# Designing an antibody Fv against cold shock-like protein CspD

The target is cold shock-like protein CspD from Gammaproteobacteria.

Target sequence: MATGTVKWFNNAKGYGFILPDEGIDDLFAHYSTISMDGYKTLKAGQPVSFEVEPGDKGLHAVNITVTEEAMA

Starting Fv, numbered sequentially along each chain: VH: EVQLVESGGGLVQPGGSLRLSCAASGFTSGFASIHWVRQAPGKGLEWLGEIQTDFGDTDYADSVKGRFTISADTSKNTAYLQMNSLRAEDTAVYYCARAIISSSGKLEVYWGQGTLVTVSS VL: DIQMTQSPSSLSASVGDRVTITCRASQDVSDWLAWYQQKPGKAPKLLIYSASSLESGVPSRFSGSGSGTDFTLTISSLQPEDFATYYCQQYLYTPDTFGQGTKVEIK

The two are predicted to dock like this:
Amino acid sequence: MATGTVKWFNNAKGYGFILPDEGIDDLFAHYSTISMDGYKTLKAGQPVSFEVEPGDKGLHAVNITVTEEAMA
Amino acid sequence: EVQLVESGGGLVQPGGSLRLSCAASGFTSGFASIHWVRQAPGKGLEWLGEIQTDFGDTDYADSVKGRFTISADTSKNTAYLQMNSLRAEDTAVYYCARAIISSSGKLEVYWGQGTLVTVSS
Amino acid sequence: DIQMTQSPSSLSASVGDRVTITCRASQDVSDWLAWYQQKPGKAPKLLIYSASSLESGVPSRFSGSGSGTDFTLTISSLQPEDFATYYCQQYLYTPDTFGQGTKVEIK
Repeated sequence: MATGTVKWFNNAKGYGFILPDEGIDDLFAHYSTISMDGYKTLKAGQPVSFEVEPGDKGLHAVNITVTEEAMA
Repeated sequence: EVQLVESGGGLVQPGGSLRLSCAASGFTSGFASIHWVRQAPGKGLEWLGEIQTDFGDTDYADSVKGRFTISADTSKNTAYLQMNSLRAEDTAVYYCARAIISSSGKLEVYWGQGTLVTVSS
Repeated sequence: DIQMTQSPSSLSASVGDRVTITCRASQDVSDWLAWYQQKPGKAPKLLIYSASSLESGVPSRFSGSGSGTDFTLTISSLQPEDFATYYCQQYLYTPDTFGQGTKVEIK
């Protein structure tokens, strides 16, 4: 279980990147790994929790959950 | 197998409108993202825009923003490019492409064969 | 928008030659770069994705390298069927810009 903030997310592409709270590399975030019902999207600055897995682009976030507290 | 087929190209006068269709078949999962790319005669490829078909989110290149609209009908597995206020410089072969970026970041791309649009008096 | 600049715009080479095409992005695109081959009258064909990953079914004489802003497509031993135009494309940031193309002609 790791935490971080959304760097950016593009709705038309369905992916973006997360800045982890610990570590130095941005994490790839795909819409299919967002743990929410309905329209799966992220917004820059949102705090998130996630698991880290290896992938074709290095490390990426899975089981992404947005916290109830929205970032301003 | 995986197929994308464009249709709707043809001759149109400047200022006119035309709607292209991109019919997708042979996929085992739903739509991912459909892109439109054009190529003017003797020129390179130009990305025009994309749609995430499940929710309708779109992006456009500045060169066509405001004149072209991308839409989709998921019940027909078809995306559309509505082209308005056409100009001579819009003359091109128009391709649709299905680009899939997997959750691990792998790219898969499937292209249609293209449809010619000629904008001329 | 990210500008993608290919070099050279065209080249002539003999069968068996090693061919190198470069692509420069105006901004860092990490390894989110694809290479396409296009023959006259045909749709583009994906050769390389993620800067260096070879697409299934593409001959091993094709290879890609680079990250960030400078990328290279190499054909280790040019074959007659490699006569085509080659495009790079960054796909990290919208718009998904293509390079202007490199036409490879057989001497």

All structures and outcomes here are computed predictions, with no binding measurements behind them.

## 1. What happens with heavy Asp57 to Val and heavy Ser104 to Arg?

Prediction: The pair is neutral, so the starting design remains the incumbent. In CDR-H2, heavy Val57 still touches target Asn11 and Ala12 but cannot hydrogen-bond to target Tyr39. In CDR-H3, heavy Arg104 trades backbone hydrogen bonds with target Asp56 and Lys57 for packing against target Phe28 and Lys57. Gains and losses may cancel.

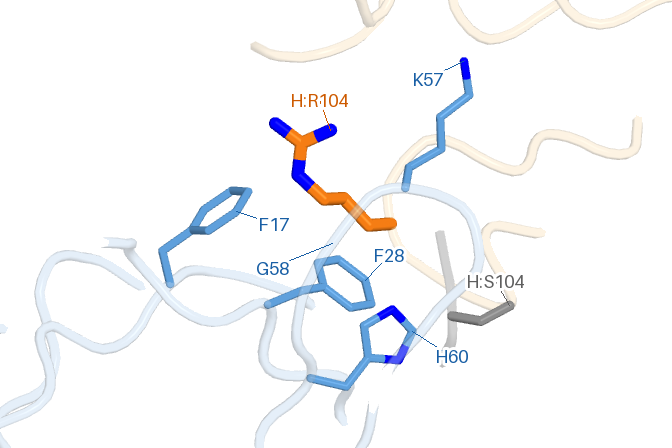
Heavy Ser104 to Arg near target Phe28 and Lys57, with the old binder overlaid on the new pose (old side chain gray, new orange, target blue). Throughout, dashed lines are the polar contacts of just the one model drawn; some don't hold up in repeat predictions, and the text doesn't count them.

## 2. How do heavy Ser102 to Glu and heavy Ser103 to Lys fare?

Prediction: These CDR-H3 replacements rank better and are carried forward. Heavy Glu102, like serine, only grazes the target. Heavy position 103 shifts its backbone hydrogen bond from target His60 to His30, and the longer lysine also reaches target Thr33. Neither replacement can be credited alone.

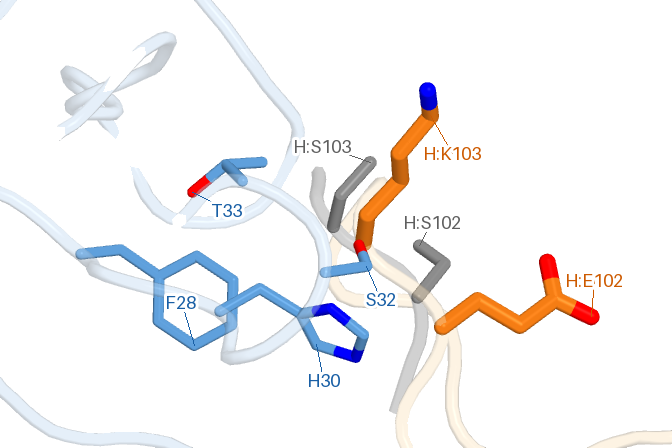
Heavy Ser102 to Glu and Ser103 to Lys beside target Phe28, His30 and Thr33.

## 3. What does heavy Phe55 to Tyr do?

Prediction: The effect is positive, and this variant becomes the incumbent. The CDR-H2 ring still rests against target Tyr39, and heavy Asp57 now packs there too, although heavy Phe31 loses a backbone hydrogen bond to target Tyr31. The added hydroxyl may suit a partly exposed site, but shows no hydrogen bond to the target.

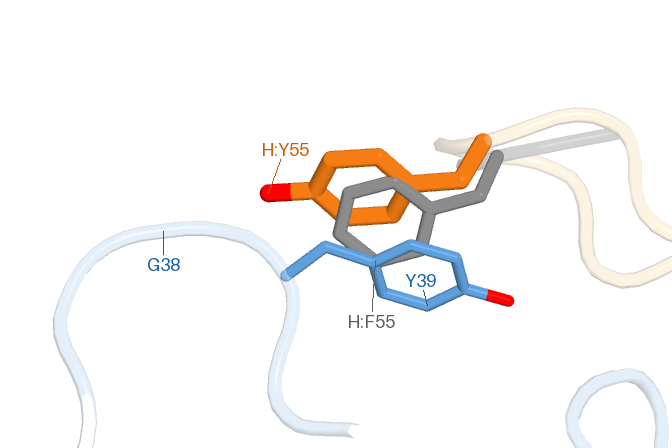
Heavy Phe55 to Tyr beside target Gly38 and Tyr39.

## 4. What about heavy Tyr55 to Ile, heavy Asp59 to Lys, light Asp31 to Asn and light Thr94 to Tyr?

Prediction: The set is strongly disfavored, and no reliable pose emerges. It removes the ring against target Tyr39, the aspartate hydrogen-bonded to target Asn10 and the charge paired with target Lys57, while adding bulk near target Lys13. Any of these could contribute.

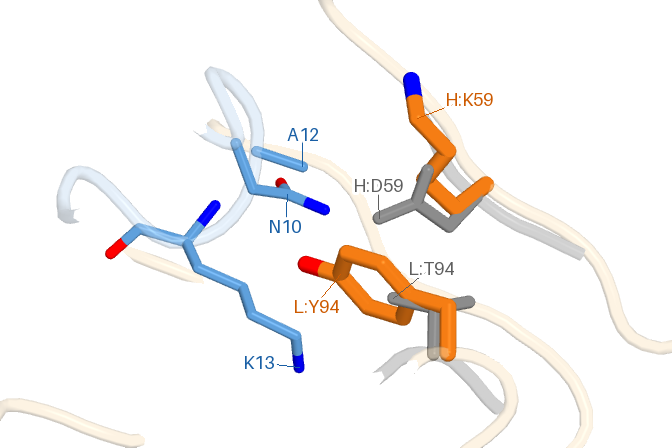
Light Thr94 to Tyr and heavy Asp59 to Lys, overlaid on the earlier pose near target Asn10 and Lys13.

## 5. How does heavy Thr58 to Ile compare?

Prediction: It ranks worse. This CDR-H2 threonine only brushes target Ala12, and isoleucine makes no lasting contact. Heavy Phe31 actually gains interactions, so the contacts leave the decline unexplained.

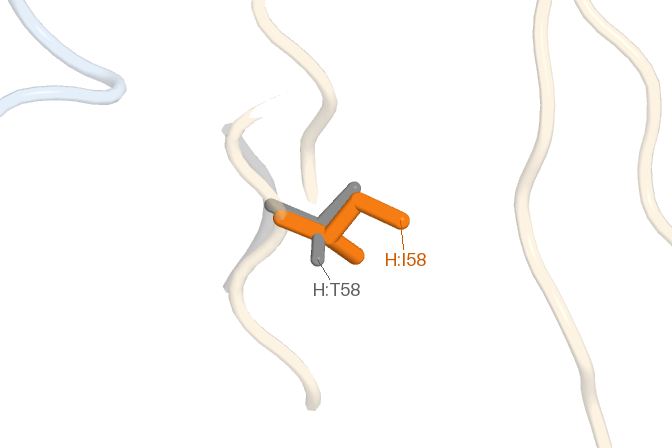
Heavy Thr58 to Ile, with no target residue close enough to draw.

## 6. What follows from heavy Ile101 to Met?

Prediction: The replacement is deleterious. Both residues pack against target Tyr15 and hydrogen-bond through the backbone to target His30. With these contacts unchanged, one possible explanation is that branched isoleucine holds CDR-H3 more firmly than flexible methionine.

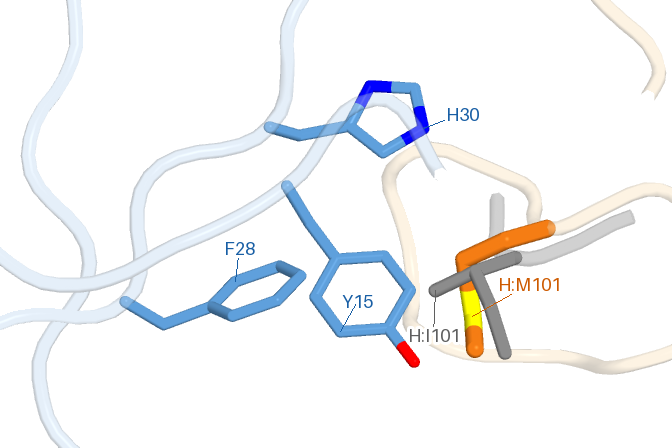
Heavy Ile101 to Met near target Tyr15, Phe28 and His30.

## 7. Where do heavy Phe31 to Trp, heavy Tyr55 to Phe, heavy Asp57 to Ser and light Trp32 to Tyr lead?

Prediction: The variant ranks far worse and has no trustworthy pose. In the incumbent, light Trp32 of CDR-L1 spans target Tyr15, Phe17, Phe28 and Lys57, which a smaller ring may cover less well. The variant also undoes the favored heavy Tyr55 and alters contacts around target Tyr31 and Tyr39, so the cause is unresolved.

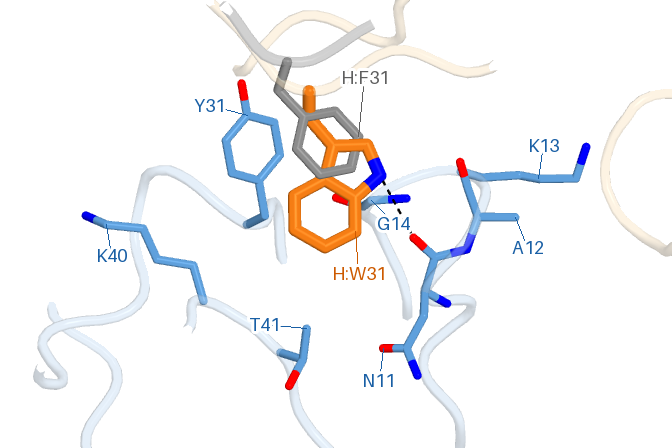
Heavy Phe31 to Trp near target Lys13, Gly14 and Tyr31.

## 8. And heavy Phe31 to Trp, heavy Asp57 to Ser, heavy Asp59 to Gln and light Thr94 to Glu?

Prediction: The effect is strongly negative. Heavy Trp31 in CDR-H1 adds hydrogen bonds to the backbone of target Asn11 and Ala12, and light Glu94 packs against target Lys13. However, the hydrogen bonds from the two CDR-H2 aspartates to target Tyr39 and Asn10 disappear. The new contacts apparently do not compensate.

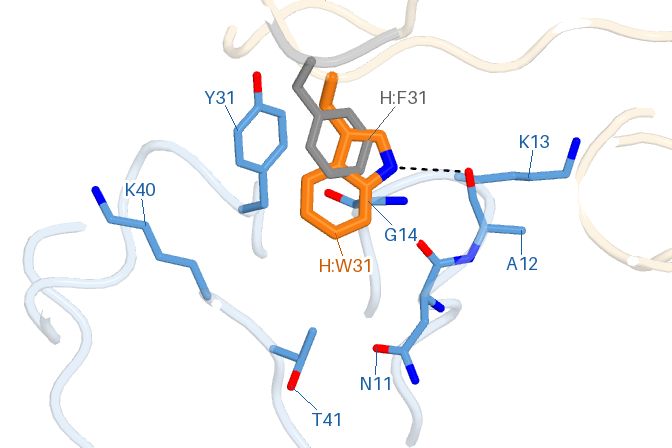
Heavy Phe31 to Trp near target Asn11, Ala12 and Tyr31.

## 9. What comes of heavy Ser33 to Thr with heavy Ile101 to Met?

Prediction: The combination is neutral and is not kept. Heavy Thr33 in CDR-H1 preserves serine's hydrogen bond to the backbone of target Ala12, and heavy Met101 keeps isoleucine's contacts. Since methionine alone ranks worse, threonine seems to offset it, perhaps by restricting side-chain motion.

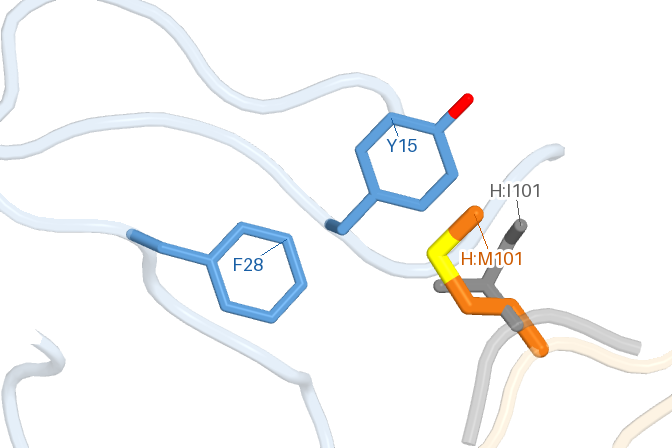
Heavy Ile101 to Met near target Tyr15 and Phe28.

## 10. How does heavy Ile101 to Met fare with light Asp31 to Ser?

Prediction: The calculation disfavors it. Light Ser31 gives up the salt bridge to target Lys57, which also leaves light Trp32 and switches its hydrogen bond from light Ser50 to Ser52. Methionine is already unfavorable alone, so the serine's contribution is unclear.

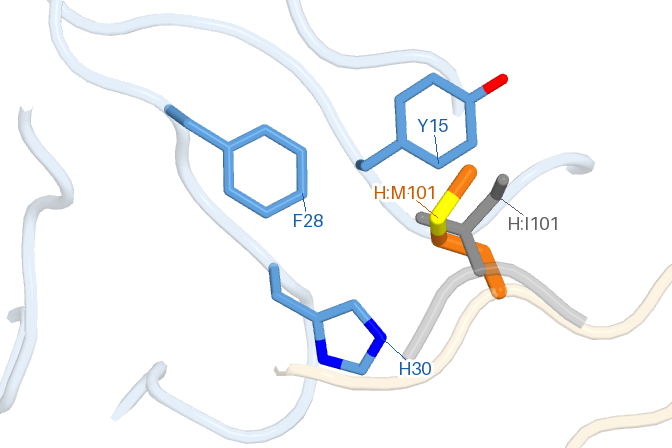
Heavy Ile101 to Met beside target Tyr15, Phe28 and His30.

## 11. What is the effect of light Tyr91 to Leu?

Prediction: It is strongly deleterious. This CDR-L3 position keeps its backbone hydrogen bond to target Tyr15, so target contacts do not explain the drop. The ring may support the neighboring loops in a way leucine cannot.

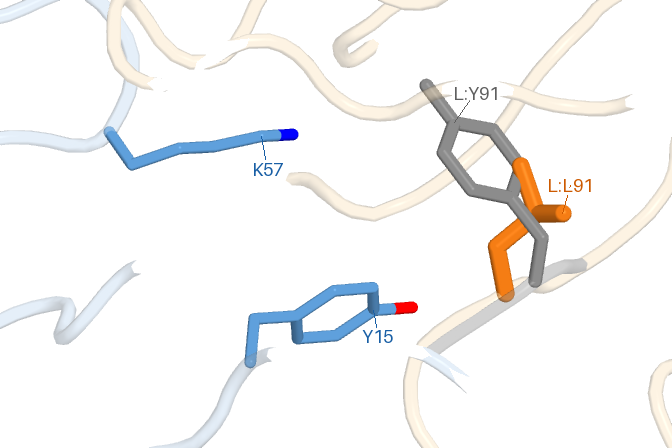
Light Tyr91 to Leu near target Tyr15 and Lys57.

## 12. What about heavy Glu50 to Lys, heavy Tyr55 to Leu, heavy Asp57 to Tyr and light Tyr93 to Lys?

Prediction: The set is highly unfavorable, with no dependable pose. Heavy Glu50 forms a salt bridge with target Lys13, so reversing its charge plausibly causes repulsion. The other replacements remove rings that meet target Tyr39 and Trp8 and swap a hydrogen-bonding aspartate for a bulky residue.

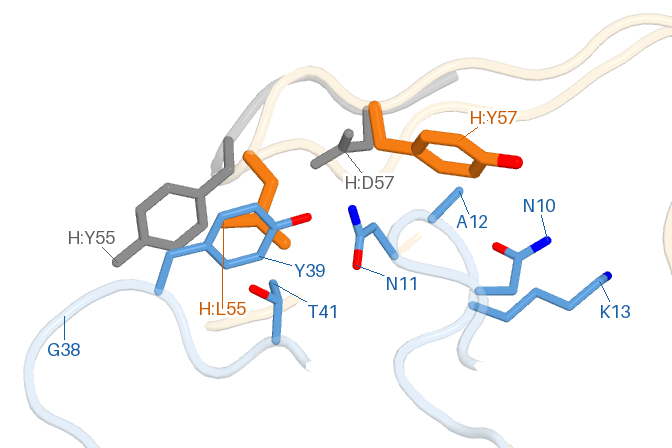
Heavy Tyr55 to Leu and Asp57 to Tyr, overlaid on the earlier pose near target Asn11, Ala12 and Tyr39.

## 13. How do heavy Ser33 to Thr, heavy Asp54 to Glu, heavy Gly105 to Leu and light Asp31 to Ser compare?

Prediction: Together they are beneficial and form the new incumbent. Glycine at heavy 105 scarcely reaches target Phe28, Lys57 and His60, whereas leucine packs against them, plausibly filling a gap beside CDR-H3. Heavy Thr33 keeps its hydrogen bond, heavy Glu54 makes no lasting contact, and light Ser31 again loses the salt bridge. The credit belongs to the set.

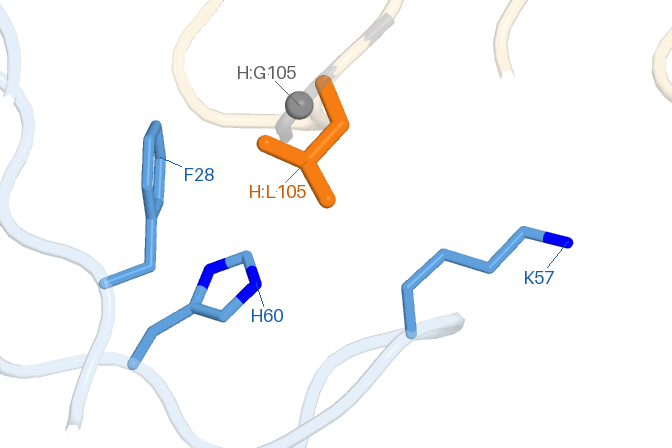
Heavy Gly105 to Leu beside target Phe28, Lys57 and His60.

## 14. What happens with heavy Thr33 to Val, heavy Tyr55 to Leu, heavy Leu105 to Phe and light Trp32 to Phe?

Prediction: This variant ranks far worse. Heavy Val33 lacks the hydroxyl that bonds to the backbone of target Ala12, and heavy Asp57 loses its hold on target Tyr39. The other new side chains keep their packing partners, so lost hydrogen bonds may be part of the cost.

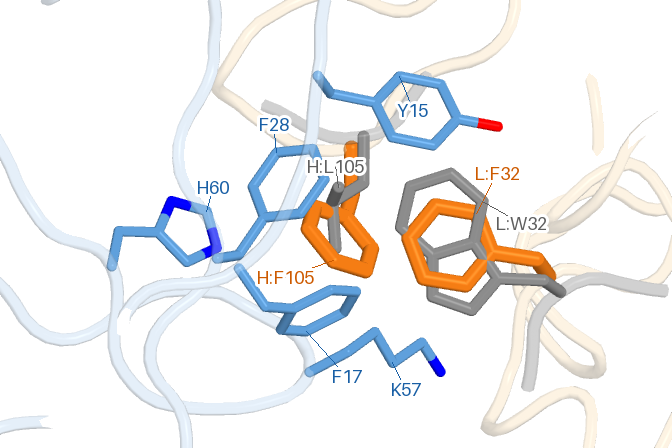
Heavy Leu105 to Phe and light Trp32 to Phe near target Tyr15, Phe17 and Phe28.

## 15. And heavy Phe31 to Trp, heavy Gln52 to Phe, heavy Asp57 to Tyr and heavy Leu105 to Ile?

Prediction: The calculation strongly disfavors them and finds no convincing pose. Three larger aromatic side chains may crowd the target loop spanning Asn11 to Lys13, while isoleucine changes the shape facing target Phe28. Their effects cannot be separated.

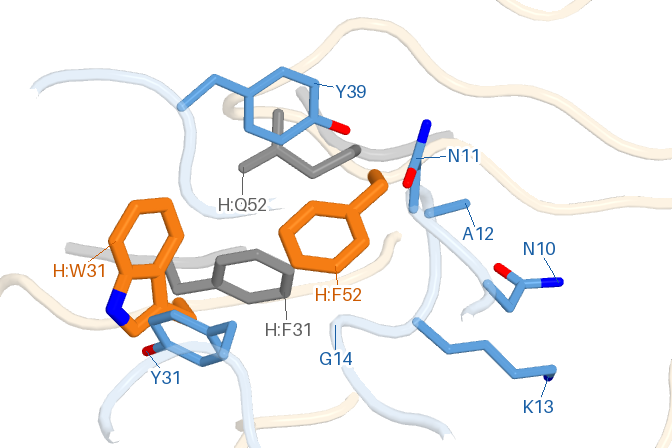
Heavy Phe31 to Trp and Gln52 to Phe, overlaid on the earlier pose near target Asn11, Ala12 and Lys13.

## 16. What does light Leu92 to Tyr do?

Prediction: The effect is negative. Tyrosine keeps leucine's packing against target Trp8 and Phe17, but its CDR-L3 neighbor, light Tyr93, loses contact with target Trp8. The larger ring may displace that neighbor.

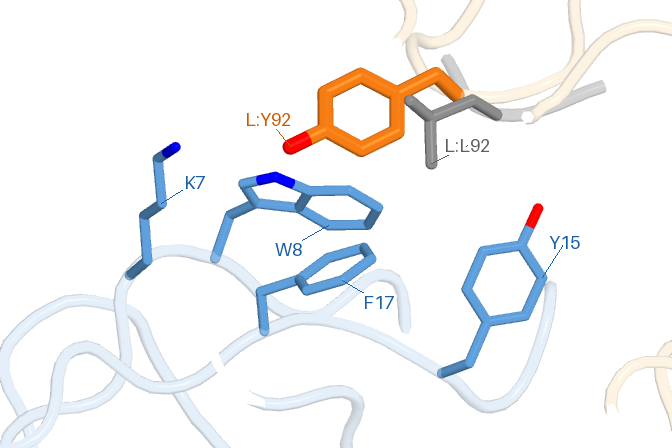
Light Leu92 to Tyr near target Trp8 and Phe17.

## What does this target want from a binder?

The best design is variant 13, which carries heavy Thr33, Glu54, Tyr55, Glu102, Lys103 and Leu105, plus light Ser31. It ranks far better than the start, with moderate confidence in its predicted interface.

Final sequence: VH: EVQLVESGGGLVQPGGSLRLSCAASGFTSGFATIHWVRQAPGKGLEWLGEIQTEYGDTDYADSVKGRFTISADTSKNTAYLQMNSLRAEDTAVYYCARAIIEKSLKLEVYWGQGTLVTVSS VL: DIQMTQSPSSLSASVGDRVTITCRASQDVSSWLAWYQQKPGKAPKLLIYSASSLESGVPSRFSGSGSGTDFTLTISSLQPEDFATYYCQQYLYTPDTFGQGTKVEIK

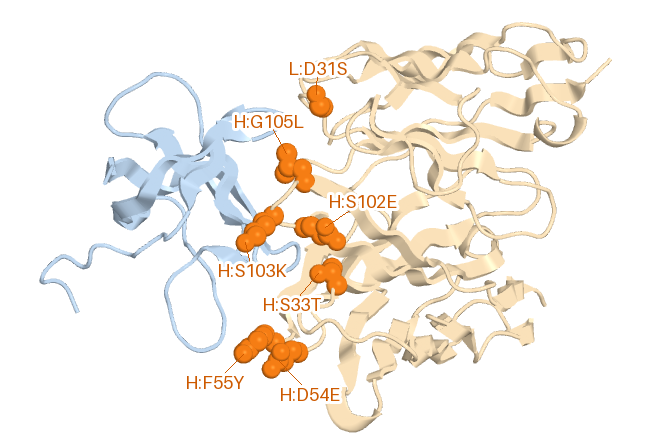
The final complex, with the target pale blue, the binder pale orange and side chains that differ from the start as orange spheres.

The predictions favor close-fitting hydrophobic cover for the target's aromatic strands: light Trp32 over Tyr15, Phe17 and Phe28, light Leu92 and Tyr93 at Trp8, heavy Ile101 at Tyr15 and heavy Leu105 at Phe28. They also favor tyrosine at light 91, and at heavy 55 against target Tyr39.

Polar partners appear to suit the rest. Heavy Glu50 and light Asp96 pair with target Lys13, the heavy Thr33 hydroxyl meets the backbone of target Ala12, and heavy Asp57 and Asp59 hydrogen-bond to target Tyr39 and Asn10. The salt bridge to target Lys57 appears dispensable.

Single replacements argue against heavy Ile58, heavy Met101, light Leu91 and light Tyr92. Combined replacements suggest, less certainly, avoiding positive charge near target Lys13, extra bulk around that loop and a smaller ring at light 32.